The monooxygenase YcnE, from an unclassified member of the Methanosarcinaceae, poses a mixed chemical problem. Its site spans helices, strands and loops, with greasy side chains beside charged ones. A binder must cover the grease without burying a polar group that has no partner.

Target sequence: MFIVLAQFKIKPGTKDEFIRLAGPLVMGSRAEVGCLSYELFESTERENVLIIVEKWIDRAVFENHVATAHFEIFGKTAGPLLIEERDVRMYPAYEECQ

Starting antibody Fv: VH: DVQLVESGGGLVQPGGSRKLSCSASGFDIKKYQMHWVRQAPEKGLEWVAYIEPYSSKAYYADTVKGRFTISRDDPKNTLFLQMTSLRSEDTAMYYCVRIGYVDPYHYLDFWGQGTTLTVSS VL: DIVMTQATSSVPVTPGESVSISCRSSKSFSYSDARNLVYWFLQRPGQSPQLLIYRASNRASGVPDRFSGSGSGTAFTLTISRLEAEDVGVYYCMQKMQLPLTFGAGTKLELK

Numbering is sequential along each chain. H: and L: mark the binder's heavy and light chains, and residues without a prefix are the target's. Every structure and effect on binding here comes from computation, not experiment.

## Step 1: L:29 and L:32

Problem: How would binding shift with L:phenylalanine 29 to leucine and L:serine 32 to tyrosine?

Solution: It would likely weaken. Originally, L:Phe29 rests against Ile57 and L:Ser32 grazes Glu95. The variant has no reliable pose, leaving the cause open.

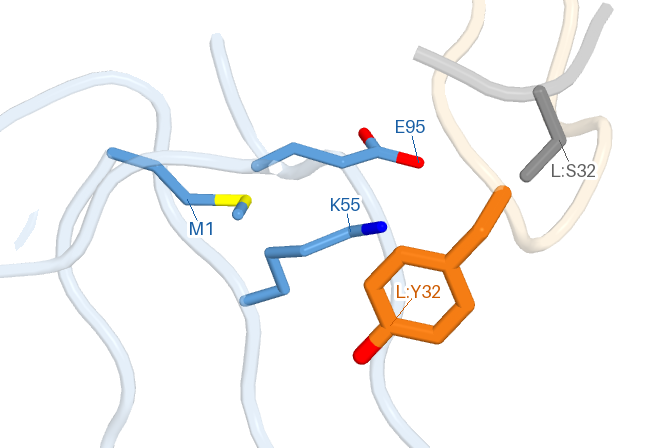
L:serine 32 to tyrosine near Met1, Lys55 and Glu95, with the old side chain gray, the new one orange and target residues blue. Only one of the repeated predictions is pictured each time, with dashes for its possible hydrogen bonds; a bond that most other predictions lack is treated as absent in the text.

## Step 2: H:50 and H:54

Problem: Do H:tyrosine 50 to tryptophan and H:tyrosine 54 to histidine push affinity up or down?

Solution: Down, by prediction. The tyrosines cover Val33 and Ile73, respectively. Histidine may be too polar for that job, but the variant's placement is uncertain.

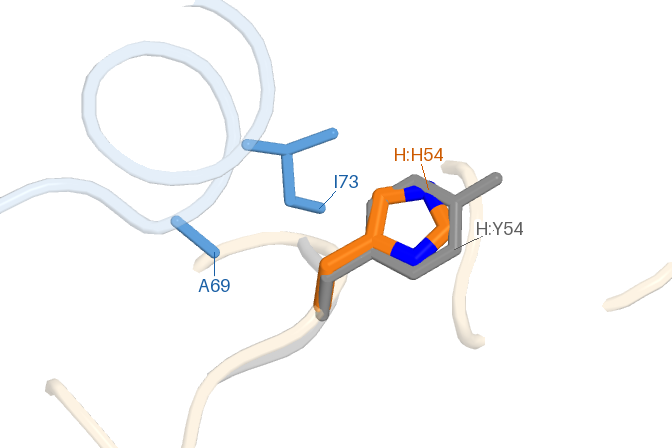
H:tyrosine 54 to histidine, overlaid on the earlier pose near Ala69 and Ile73.

## Step 3: H:55 and L:97

Problem: Would H:serine 55 to arginine with L:methionine 97 to isoleucine bind better or worse than the best design so far?

Solution: Better, in the model, so both stay. Where serine only brushes Ala69, arginine lies against it and forms a salt bridge with Glu72. L:Ile97 touches Ile57 more lightly than methionine does. Elsewhere, a like-charge encounter between H:Glu52 and Glu32 disappears, so the gain has several possible sources.

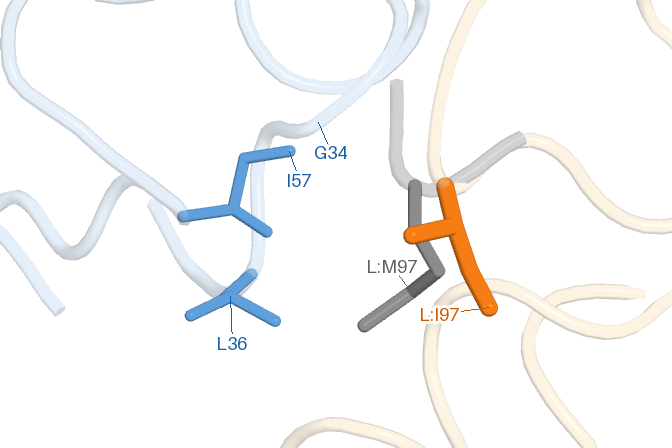
L:methionine 97 to isoleucine beside Gly34, Leu36 and Ile57.

## Step 4: L:31 and L:101

Problem: What happens to binding with L:tyrosine 31 to arginine and L:leucine 101 to tryptophan?

Solution: It would probably weaken sharply. L:Tyr31 sits against Met1, Leu36 and Glu95, and L:Leu101 against Val33. Added charge or bulk could spoil these largely nonpolar contacts, though no dependable pose emerges.

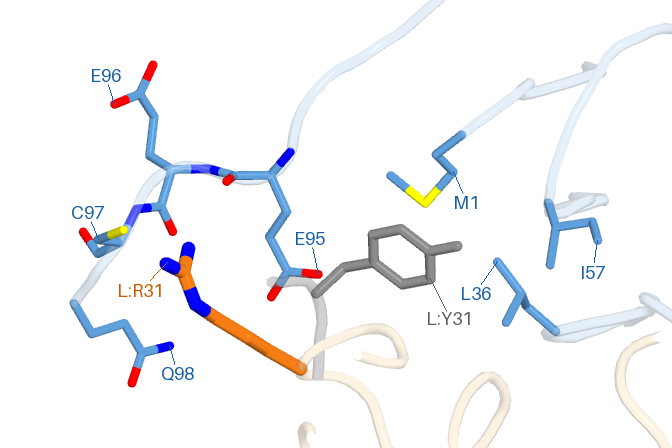
L:tyrosine 31 to arginine, overlaid on the earlier pose near Met1, Leu36, Ile57 and Glu95.

## Step 5: H:102 and L:35

Problem: Which way do H:valine 102 to aspartate and L:arginine 35 to asparagine move affinity?

Solution: Up, as computed, and both carry forward. Neither position holds a steady contact before or after, but H:Tyr105 gains packing and a hydrogen bond with Arg30, and H:Tyr107 meets Ala31. The effect looks indirect, perhaps because a more negative binder suits Arg30 and Lys55.

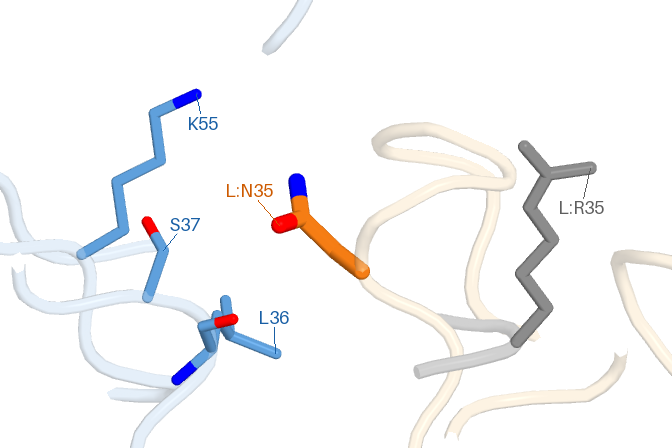
L:arginine 35 to asparagine near Leu36, Ser37 and Lys55, with the old binder overlaid on the new pose.

## Step 6: L:32 and L:97

Problem: Would L:serine 32 to isoleucine with L:isoleucine 97 to leucine bind better or worse?

Solution: Neither; predicted binding is about the same, and the pair is set aside. L:Ile32 keeps the backbone hydrogen bond to Glu95 and adds packing. L:Leu97 keeps the Ile57 contact and adds a backbone bond with Gly34. However, L:Phe29 and L:Tyr31 leave Ile57, possibly cancelling the gains.

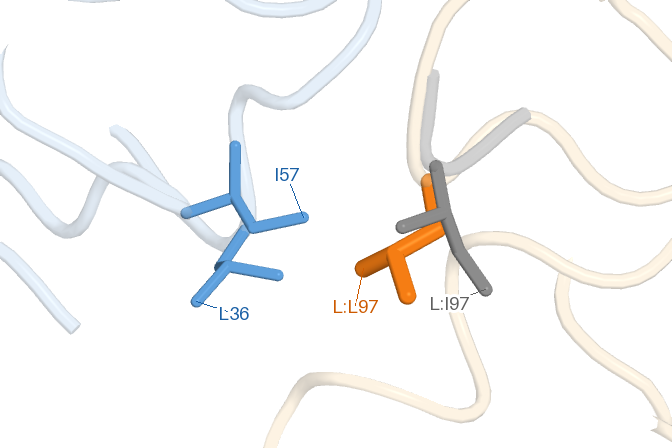
L:isoleucine 97 to leucine beside Leu36 and Ile57.

## Step 7: H:52, H:105 and L:55

Problem: How would binding respond to H:glutamate 52 to lysine, H:tyrosine 105 to lysine and L:arginine 55 to phenylalanine?

Solution: It would likely weaken greatly. H:Glu52 and L:Arg55 only skim the target beforehand, while H:Tyr105 hydrogen-bonds to Arg30 and the Tyr38 backbone. Lysine there might repel Arg30, but the variant cannot be placed with confidence.

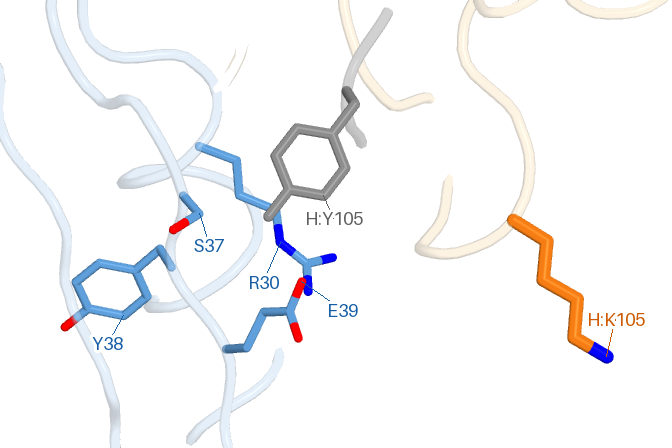
H:tyrosine 105 to lysine, overlaid on the earlier pose near Arg30, Ser37, Tyr38 and Glu39.

## Step 8: H:50 and H:55

Problem: Do H:tyrosine 50 to tryptophan and H:arginine 55 to alanine raise or lower affinity?

Solution: They are expected to lower it. Tryptophan covers Val33 more fully, but L:Leu101 loses that contact. Alanine gives up arginine's bonds to Glu72 and the Ala67 backbone. Both tryptophan 50 variants fare worse, suggesting crowding, though neither isolates it.

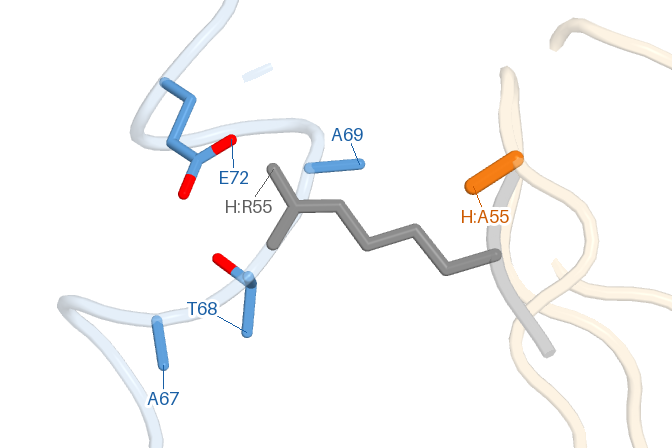
H:arginine 55 to alanine beside Ala67, Thr68, Ala69 and Glu72.

## Step 9: H:54 and H:105

Problem: Would H:tyrosine 54 to glutamate with H:tyrosine 105 to arginine bind better or worse?

Solution: Worse, by prediction. H:Glu54 keeps Ala69 but loses Ile73, and H:Arg105 retains none of tyrosine's contacts. Charged side chains seem poor substitutes for these rings.

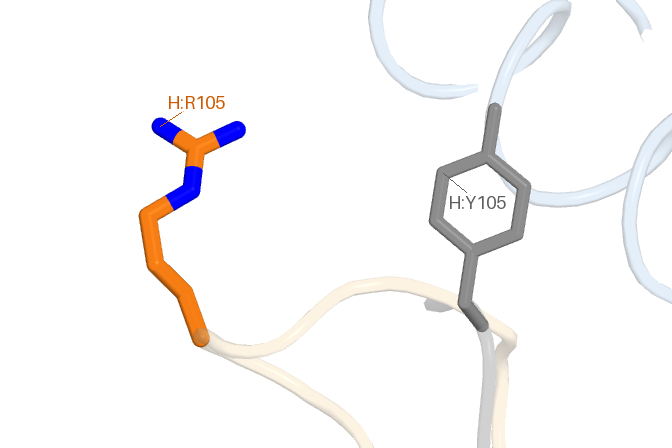
H:tyrosine 105 to arginine, with the old binder overlaid on the new pose and no target residue close enough to draw.

## Step 10: H:55, L:96 and L:97

Problem: How would binding shift with H:arginine 55 to serine, L:lysine 96 to methionine and L:isoleucine 97 to leucine?

Solution: It would probably weaken. Serine loses the Glu72 salt bridge. Methionine keeps the backbone bond with Gly34, but loses lysine's hydrogen bond to the Arg30 backbone and its packing on Ala31 and Val33. Leucine still reaches Ile57 and belongs to the neutral pair in step 6, making it the least likely cause.

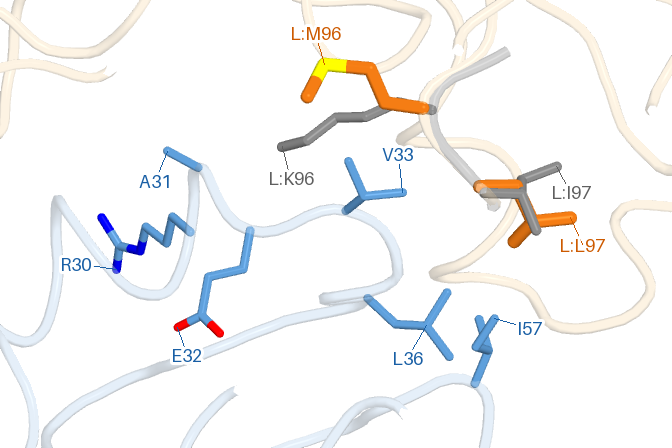
L:lysine 96 to methionine and L:isoleucine 97 to leucine near Arg30, Ala31, Val33 and Ile57.

## Step 11: H:33, L:29 and L:37

Problem: Do H:glutamine 33 to alanine, L:phenylalanine 29 to isoleucine and L:leucine 37 to tyrosine push affinity up or down?

Solution: Far down, in the model. H:Gln33 hydrogen-bonds to the Ala31 backbone, which alanine's side chain cannot do. L:Phe29 covers Ile57, and L:Leu37 covers Gly34 and Leu36. Without a trustworthy new pose, the losses cannot be separated.

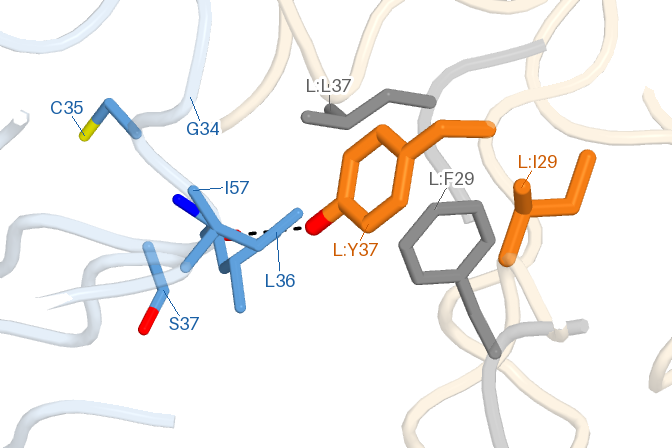
L:leucine 37 to tyrosine and L:phenylalanine 29 to isoleucine near Gly34, Cys35, Leu36 and Ile57.

## Step 12: H:54, L:30 and L:37

Problem: Would H:tyrosine 54 to tryptophan, L:serine 30 to alanine and L:leucine 37 to glycine bind better or worse?

Solution: Much worse, as modelled. Tryptophan keeps Ala69 but misses Ile73, alanine loses a faint touch on Glu95, and glycine leaves Gly34 and Leu36 behind. Together with step 11, this hints that L:37 needs a medium-sized hydrophobe.

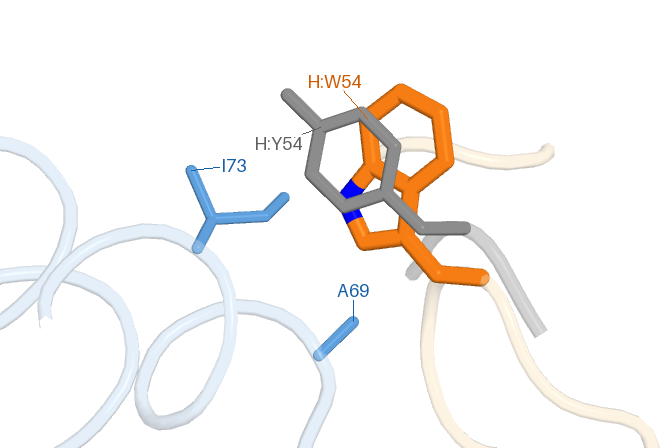
H:tyrosine 54 to tryptophan beside Ala69 and Ile73.

## Step 13: H:101, H:107 and L:97

Problem: What happens to binding with H:tyrosine 101 to arginine, H:tyrosine 107 to isoleucine and L:isoleucine 97 to valine?

Solution: It would likely weaken a great deal. H:101 has no steady contact either way, H:Ile107 loses Ala31, and L:Val97 still meets Ile57, though L:Phe29 no longer does. These modest changes do not explain so large a drop.

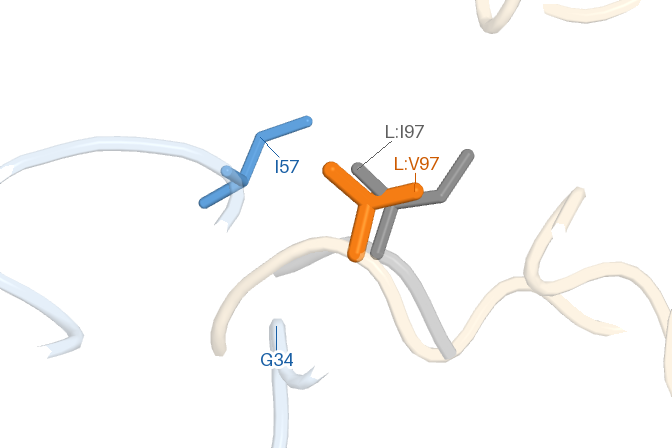
L:isoleucine 97 to valine beside Gly34 and Ile57.

## Step 14: H:55, H:108 and L:32

Problem: Which way do H:arginine 55 to glycine, H:leucine 108 to phenylalanine and L:serine 32 to threonine move affinity?

Solution: Up, by prediction, and all three stay. Glycine surrenders arginine's bonds, H:108 remains without steady contact, and threonine keeps the backbone bond to Glu95. H:Tyr105 leaves Arg30, while H:Tyr54 trades Ala69 for Pro24, H:Tyr50 regains Val33 and L:Leu37 reaches Cys35. Glycine's flexibility or phenylalanine's internal packing might reseat the loops. Either way, the Glu72 salt bridge appears dispensable.

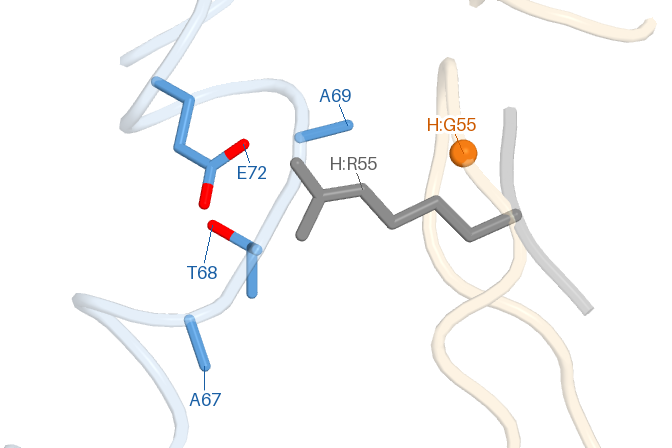
H:arginine 55 to glycine beside Ala67, Thr68, Ala69 and Glu72.

## Step 15: H:31, H:59 and L:31

Problem: Would H:lysine 31 to serine, H:tyrosine 59 to phenylalanine and L:tyrosine 31 to arginine bind better or worse?

Solution: Far worse, as computed. The heavy-chain replacements cost only a glancing contact with Met27. L:Arg31 loses tyrosine's hold on Met1, Leu36, Ile57 and Glu95. It also appears in step 4, making it the leading suspect.

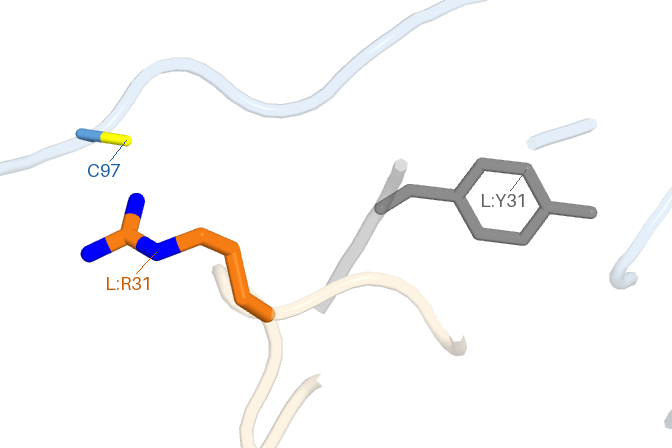
L:tyrosine 31 to arginine near Cys97, with the old binder overlaid on the new pose.

## Step 16: L:30 and L:96

Problem: How would binding shift with L:serine 30 to histidine and L:lysine 96 to methionine?

Solution: It would probably weaken. Histidine loses a light touch on Glu95. Methionine keeps the Gly34 backbone bond but drops the Ala31 hydrogen bond and Val33 packing. As in step 10, lysine's amine seems to matter, since methionine cannot donate to a backbone carbonyl.

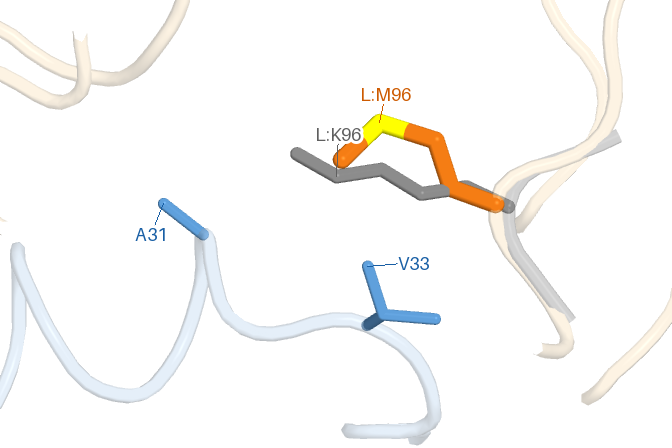
L:lysine 96 to methionine beside Ala31 and Val33.

## What this target wants

The best design comes from step 14 and carries H:Gly55, H:Asp102, H:Phe108, L:Thr32, L:Asn35 and L:Ile97. It is predicted to bind far better than the start, with a confidently modelled interface.

Final sequence: VH: DVQLVESGGGLVQPGGSRKLSCSASGFDIKKYQMHWVRQAPEKGLEWVAYIEPYGSKAYYADTVKGRFTISRDDPKNTLFLQMTSLRSEDTAMYYCVRIGYDDPYHYFDFWGQGTTLTVSS VL: DIVMTQATSSVPVTPGESVSISCRSSKSFSYTDANNLVYWFLQRPGQSPQLLIYRASNRASGVPDRFSGSGSGTAFTLTISRLEAEDVGVYYCMQKIQLPLTFGAGTKLELK

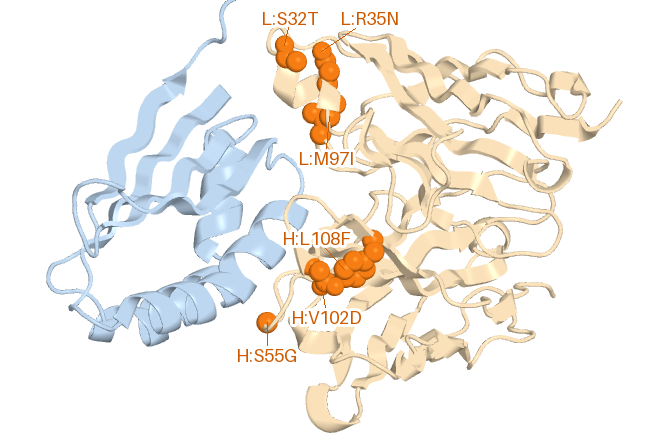
The final complex, with the target pale blue, the binder pale orange and changed side chains as orange spheres.

The predictions favor hydrogen-bond donors along the target backbone from Arg30 to Leu36, supplied by H:Gln33, L:Arg55 and L:Lys96. Around them, they favor fitted nonpolar surfaces: H:Tyr50, L:Leu99 and L:Leu101 on Val33; L:Leu37 over Gly34 to Leu36; and L:Phe29, L:Tyr31 and L:Ile97 on Ile57. H:Tyr54 covers Pro24 and Ile73, H:Tyr101 rests on Arg30, and L:Asp33 pairs with Lys55.

Since every step combines replacements, the warnings are inferences. The predictions argue against charged substitutes for L:Tyr31, H:Tyr54 and H:Tyr105, methionine at L:96, oversized rings around Val33, and resizing L:Leu37. A well-seated interface appears to count for more here than any one salt bridge.